Scientist: The target is the S1 motif domain-containing protein from Tetranychidae.

Target sequence: MFCVPGDRLCVADDKNLGGRGTFLKGSYIYAALAGKVNIIENKDENIFEVMPHGNFVRKIPQVGDVVTCQVEKIVSNQCKCLIKCIADSVLKQPFKAIIRKEDVRATDKDNVELYTCFRPGDIILAKIIGLSESGYLLSTASNEFGVVIARSENGVLMVPVSWTEMMCPEFKVKETRKVARIAIESDSNASTSSKQSNNNF

Starting minibinder: EEEEEEEEEELSEDEKEIAKYSKIFRLIFAMIFQEEVAEMEELGKEDDEEDKEALKEFAGEFIKLQEKWMEFLKKQAREEKEEEAS

Modelled complex:
Amino acid sequence: MFCVPGDRLCVADDKNLGGRGTFLKGSYIYAALAGKVNIIENKDENIFEVMPHGNFVRKIPQVGDVVTCQVEKIVSNQCKCLIKCIADSVLKQPFKAIIRKEDVRATDKDNVELYTCFRPGDIILAKIIGLSESGYLLSTASNEFGVVIARSENGVLMVPVSWTEMMCPEFKVKETRKVARIAIESDSNASTSSKQSNNNF
Amino acid sequence: EEEEEEEEEELSEDEKEIAKYSKIFRLIFAMIFQEEVAEMEELGKEDDEEDKEALKEFAGEFIKLQEKWMEFLKKQAREEKEEEAS
Repeated sequence: MFCVPGDRLCVADDKNLGGRGTFLKGSYIYAALAGKVNIIENKDENIFEVMPHGNFVRKIPQVGDVVTCQVEKIVSNQCKCLIKCIADSVLKQPFKAIIRKEDVRATDKDNVELYTCFRPGDIILAKIIGLSESGYLLSTASNEFGVVIARSENGVLMVPVSWTEMMCPEFKVKETRKVARIAIESDSNASTSSKQSNNNF
Repeated sequence: EEEEEEEEEELSEDEKEIAKYSKIFRLIFAMIFQEEVAEMEELGKEDDEEDKEALKEFAGEFIKLQEKWMEFLKKQAREEKEEEAS
């Protein structure tokens, strides 16, 4: 649940308490920050907190980092993008990066069609594998990396329907993407590690 | 077909599970929301009540998207378990 400062989150009582990113006013708990509302459920009580809309950090991306990027431009043999997040932190300034055609998938590297995997504007998960003159070199060869957020040609947010397709819900039209296999977990102990321990497939 | 789902303050056990999401989704949504706020600040609209309501509507799209992602991921995980068992 997303909120902005001043949003009323719930009634404040013995069961519903305000935590980080909230404030009490009258009988209600309000958002003090823009961001994501998190509800921590204990026995007979709920603690409402708001994750800040950005923990801006001044980190320098390093080889081996898992990053969140936005695609800027696709050419025949590489995808140009901007690194906007490192692991759990939103960067204050983005960094230039590229994904080479051979670094998109683990198999059939020379037969990859970049436009079937990514489109300009897509938000993707990737791993830094090196540096070049054009910026950081990224890889999406592992299954956990790929597209998370994409808009259709009509600007509508798409939903995933398979590991290779996303669908525009408004027009029911599918587009191909390399969809990221995101792990679901409530723990800070690295979602990528959980996927690695479930080595499949 | 009208498949709009409004966020409710009171959640069932299944809805609480759906509201759980990876740290990656929280990070991406925070990043996107911040970019929208920064764009509104650049246009001088950050304190306007109408602009705050527009941000809530915009954020609503991403909440629906997150719910669809969670449904998809749970479905894929269940299908993978069934394939492994066979």

All structures and outcomes here are a model's predictions, not laboratory measurements.

The first mutant changes binder Lys23 to His and Trp69 to Glu. Lys23 forms a salt bridge with target Asp88, while Trp69 hydrogen-bonds to the target's Val148 backbone and lies against Val148, Pro160, Val179 and Ile182. What happens?

Colleague: Predicted binding is far weaker, and the model cannot place the binder reliably. Putting a charge into that hydrophobic patch is probably costly, though losing the salt bridge may contribute.

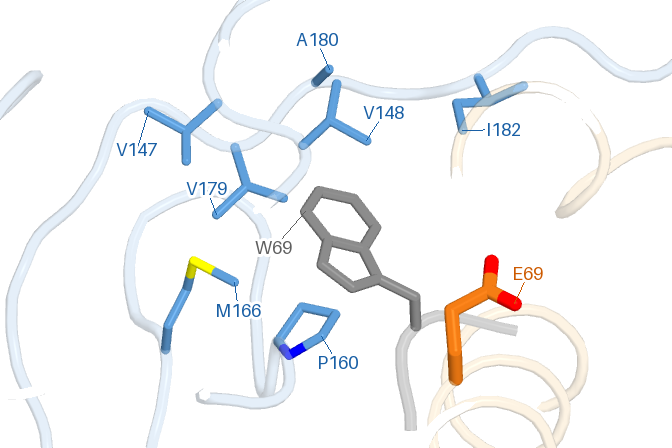
Binder Trp69 to Glu near target Val148, Pro160 and Ile182, with the old side chain gray, the new one orange and target residues blue. Dashes in these pictures mark polar contacts in a single prediction; the text follows the consensus of the predictions, so the two can differ.

Scientist: Back on the starting design, what about Ile32 to Met and Phe72 to Tyr? Ile32 has no steady contact, and Phe72 rests on target Pro160, Val161, Ser162 and Trp163.

Colleague: The pair is expected to hurt, and again the pose is uncertain. Tyrosine's hydroxyl might not fit there, but the substitutions aren't separated.

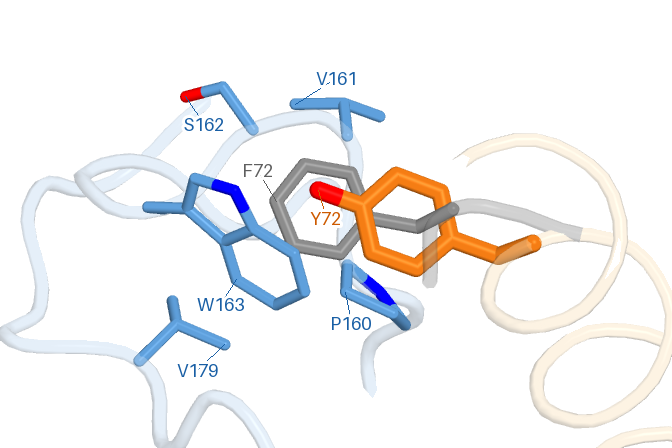
Phe72 to Tyr beside target Pro160 and Trp163.

Scientist: And Leu27 to Val with Ala30 to Glu? Leu27 touches target Cys85, Asp88 and Ser89, while Ala30 makes no lasting contact.

Colleague: This mutant comes out ahead in the prediction and becomes the baseline. Val27 keeps Cys85 and Asp88, and Glu30 reaches target Ala34 and Val90. That longer reach may help, though either substitution could be responsible.

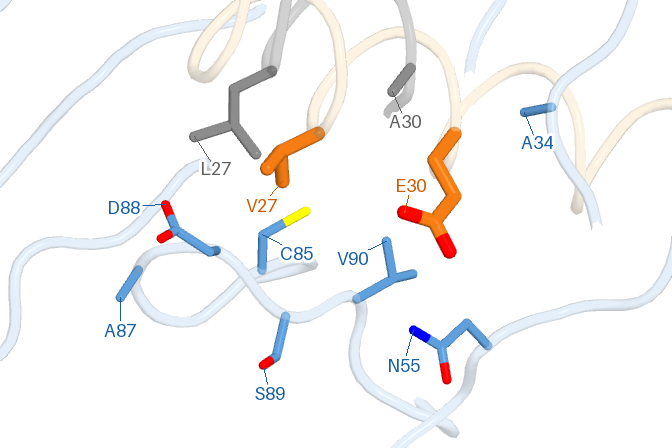
Leu27 to Val and Ala30 to Glu near target Ala34, Cys85, Asp88 and Val90.

Scientist: Next is Arg26 to Lys with Glu84 to Arg. Arg26 touches target Val4 and pairs with Asp7; Glu84 is off the interface.

Colleague: Predicted binding is about the same, so the baseline stays. Lys26 trades the salt bridge for contact with target Phe2 and Ala34, Arg84 stays clear, and binder Lys23 leaves Asp88. The bridge from position 26 seems dispensable.

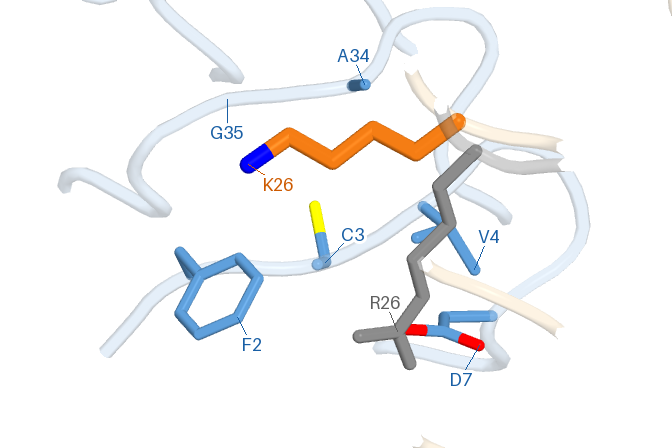
Arg26 to Lys near target Phe2, Val4, Asp7 and Ala34.

Scientist: How about Glu6 to Leu, away from the target, and Phe25 to Met, which sits against target Val148?

Colleague: It underperforms in silico. Leu6 touches nothing on the target, Met25 keeps Val148, and binder Gln34 gains a hydrogen bond to the target's His53 backbone. The contacts don't explain the drop, although a rigid ring may fill the site better.

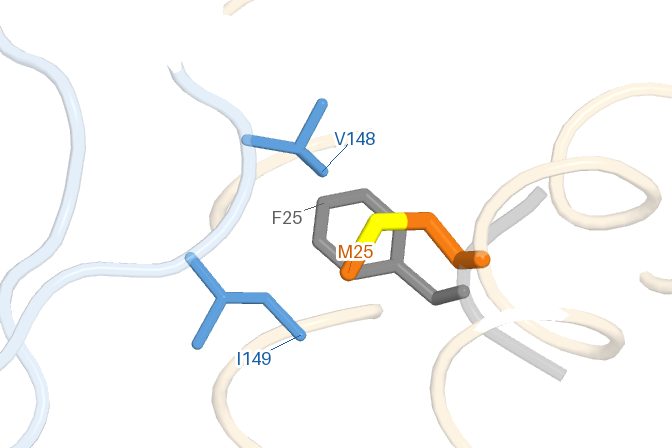
Phe25 to Met beside target Val148 and Ile149.

Scientist: Take Glu7 to Thr and Leu73 to Tyr. Glu7 is outside the interface, and Leu73 nestles against target Trp163 and Ile182.

Colleague: That mutant is less likely to bind, by the model. Tyr73 keeps those partners and hydrogen-bonds to the target's Ala180 backbone, but the binder shifts and its Gln34 leaves target Phe56. The bulkier ring may disturb the fit.

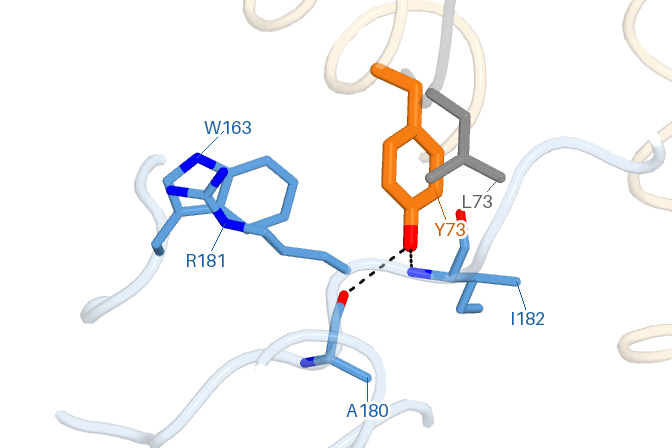
Leu73 to Tyr near target Trp163, Ala180 and Ile182.

Scientist: What of Glu6 to Asp and Glu7 to Gly, both in the binder's first helix and out of contact?

Colleague: The prediction is essentially level, and we keep the baseline. Neither new residue reaches the target, which probably explains the tolerance.

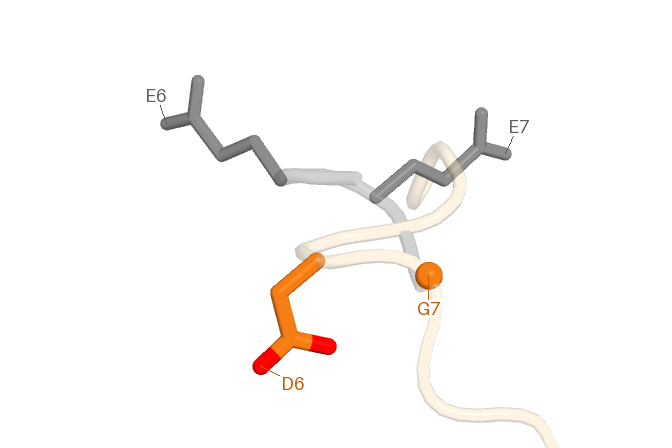
Glu6 to Asp and Glu7 to Gly, with the old binder overlaid on the new pose and no target residue close enough to draw.

Scientist: Now Arg26 to Glu and Gln34 to Asn. Arg26 still meets target Val4 and Asp7, and Gln34 leans on Phe56.

Colleague: Predicted binding is stronger, so both enter the baseline. Glu26 only grazes target His53, and Asn34 keeps Phe56. As the pose moves, binder Lys56 takes over the bridge to Asp7, while binder Phe29 and Ile63 leave target Pro5 and Gly6. The new seating may suit the target better, but neither substitution can be credited alone.

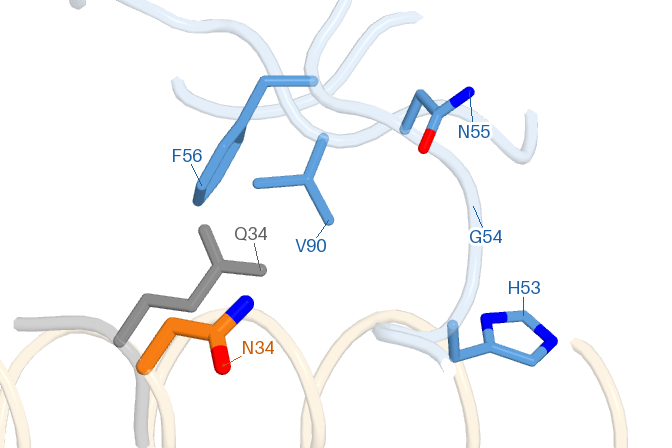
Gln34 to Asn near target His53 and Phe56.

Scientist: What about Val27 to Arg and Gln76 to Ile? Val27 contacts target Cys85 and Asp88; Gln76 lies against Trp163 and hydrogen-bonds to it.

Colleague: It comes out far behind in the prediction. Arg27 gains a salt bridge to Asp88 and a hydrogen bond to the target's Ala87 backbone, but leaves Cys85. Ile76 touches Trp163 without hydrogen bonding. The pose shifts, binder Ile28 and Ile32 lose target Ile123, and the Lys56 bridge breaks. The new polar contacts apparently cannot repay those losses.

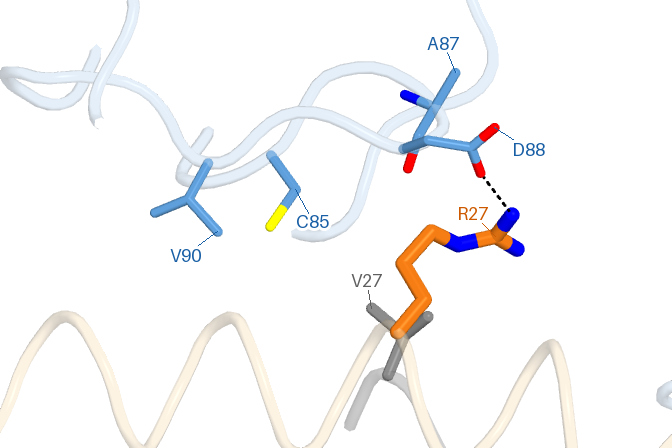
Val27 to Arg near target Cys85, Ala87 and Asp88.

Scientist: And Phe33 to Leu with Leu73 to Glu? Phe33 covers target Val4 and Ala34, and Leu73 meets Trp163, Ile182 and Ile184.

Colleague: These are expected to hurt. The binder shifts and Leu33 loses contact. Glu73 touches Trp163 and Ala183 and hydrogen-bonds to the Ile182 backbone, while binder Glu80 pairs with target Arg181. Both substitutions give up hydrophobic packing, the likely cost.

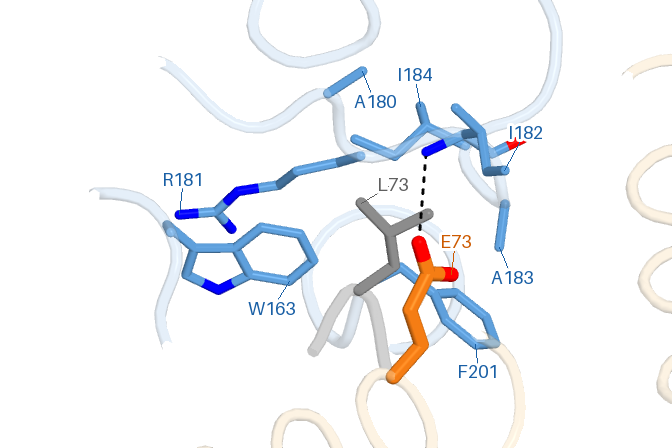
Leu73 to Glu near target Trp163, Ile182 and Ala183.

Scientist: Lys81 to His alone? The lysine forms a salt bridge with target Glu185.

Colleague: Predicted binding hardly changes, and the baseline stands. The pose moves and His81 makes no steady contact, so this bridge near the binder's end seems to add little.

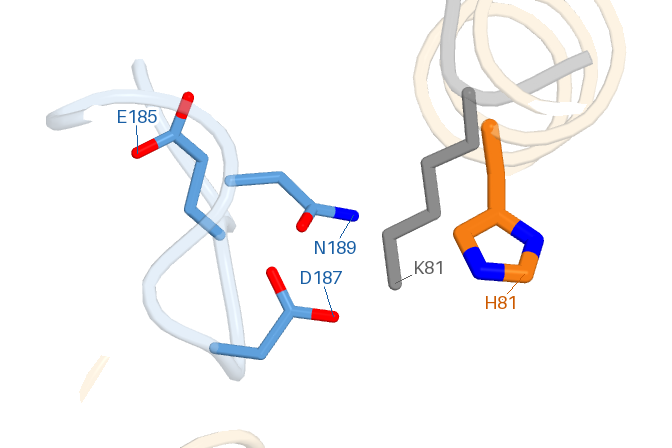
Lys81 to His near target Glu185.

Scientist: And Glu17 to Ala? That glutamate just brushes target Ile184.

Colleague: It outperforms the baseline in silico and replaces it. Ala17 settles against Ile184 and Glu185, and binder Asp14 gains a hydrogen bond to the target's Ser186 backbone. A small, uncharged side chain probably lets this acidic loop approach.

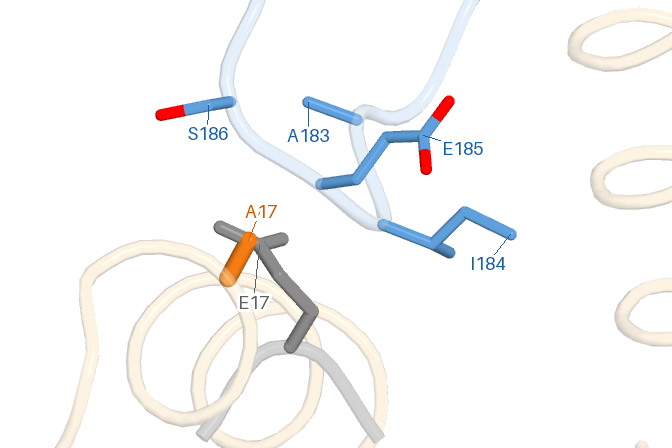
Glu17 to Ala beside target Ile184, Glu185 and Ser186.

Scientist: Suppose Phe33 to Leu comes with Glu84 to Asp. Phe33 now touches target Phe2, Val4, Ala34 and Gly35, while Glu84 has no partner.

Colleague: The mutant is less likely to bind, by the model. Neither new residue holds the target, and the binder slides, giving up the contacts gained with Ala17 as its Glu13 and Lys16 meet target Ile184. Both Leu33 mutants fall behind, suggesting the ring matters, though it is never changed alone.

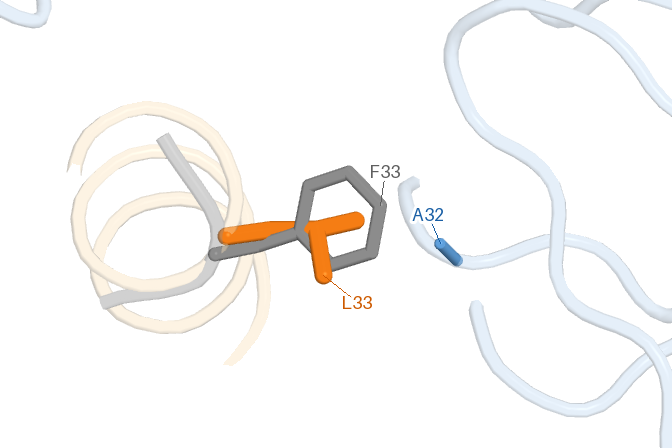
Phe33 to Leu near target Ala32, with the old binder overlaid on the new pose.

Scientist: What about Ile32 to Met with Lys52 to Tyr? Ile32 now touches target Ile123, and Lys52 touches Pro5.

Colleague: They come out about even in the prediction and aren't kept. Met32 adds target Ile149, Tyr52 loses contact, and binder Phe33 and Asn34 shed some packing. Gains and losses may cancel. This also points toward Tyr72 as the earlier problem, albeit on a different baseline.

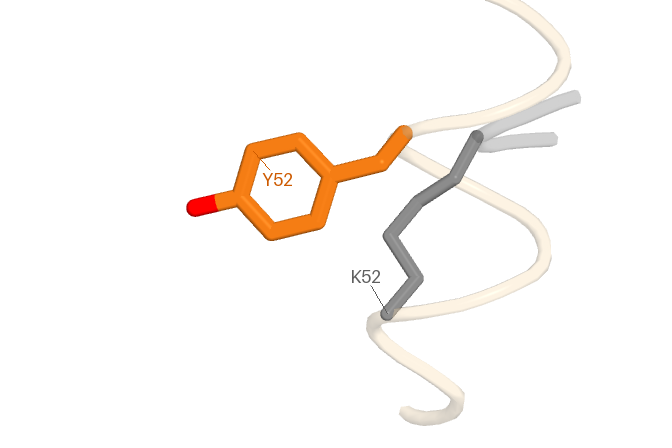
Lys52 to Tyr, with the old binder overlaid on the new pose and no target residue close enough to draw.

Scientist: Then Tyr21 to Trp, where the tyrosine lies on target Ile182 and Ile184?

Colleague: Predicted binding is weaker. Trp21 keeps both partners, but binder Phe25 loses Ile182, and binder Phe29 and Glu30 lose target Phe2. The larger ring may nudge the helix out of its close fit.

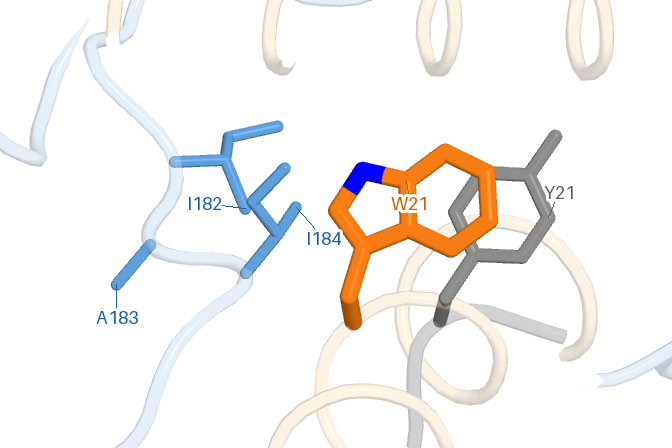
Tyr21 to Trp beside target Ile182 and Ile184.

Scientist: And Phe29 to Val with Gln76 to Lys? Phe29 contacts target Phe2, and Gln76 has its hydrogen bond to Trp163.

Colleague: It underperforms badly in silico. Val29 only skims target Val4 and Ala34, and Lys76 touches Trp163 without the bond. The pose shifts, making some new contacts but loosening the hold on target Ile184 through Ser186. Both Gln76 mutants lose that bond and fall far behind, so it may matter, but each carries another substitution.

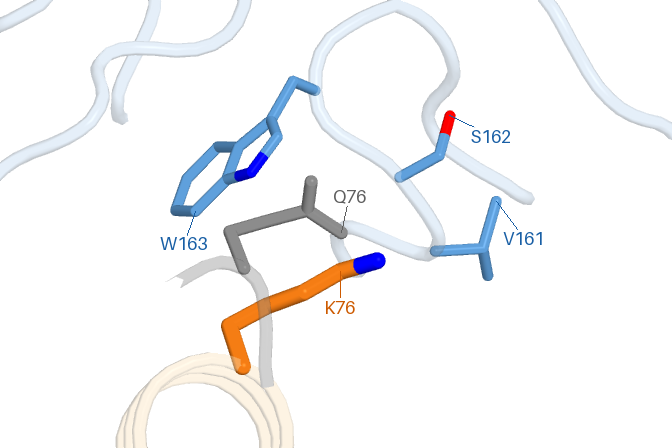
Gln76 to Lys near target Ser162 and Trp163.

Scientist: Which design is best overall?

Colleague: The one carrying Glu17 to Ala, Arg26 to Glu, Leu27 to Val, Ala30 to Glu and Gln34 to Asn. It is far ahead of the start in the prediction, with a confidently modelled interface.

Final sequence: EEEEEEEEEELSEDEKAIAKYSKIFEVIFEMIFNEEVAEMEELGKEDDEEDKEALKEFAGEFIKLQEKWMEFLKKQAREEKEEEAS

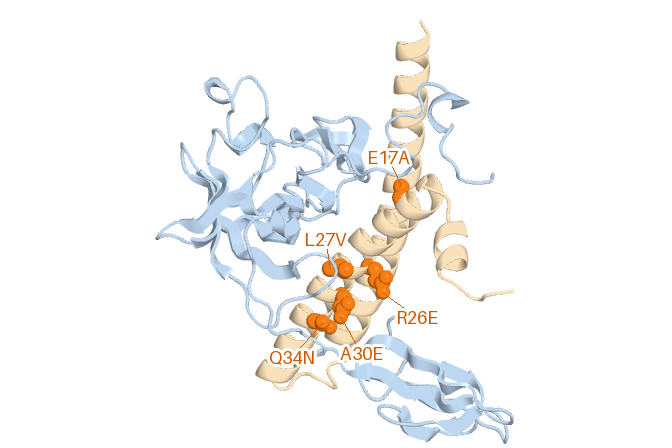
The final complex, with the target pale blue, the binder pale orange and side chains that differ from the start as orange spheres.

Scientist: So what does this target want from a binder?

Colleague: The predictions favor broad hydrophobic packing from the binder's second and third helices. In the second, Phe25, Val27, Ile28 and Met31 cover target Cys85, Ile123, Val148 and Ile149, while aromatic Phe29 and Phe33 meet target Phe2. Small Ala17 and aromatic Tyr21 hold the loop around target Ile184. In the third, Trp69, Phe72 and Leu73 cover the surface around target Pro160, Trp163 and Ile182, with Gln76 hydrogen-bonding to Trp163. Acidic binder residues at 26 and 30 pair with target Lys36 in the final model.

They disfavor charges at binder positions 27, 69 and 73, larger rings at 21 and 73, and losing the rings at 25, 29 and 33 or the hydrogen bond at 76, though most of that evidence comes from paired substitutions. An added polar contact seldom seems worth disturbing the packing.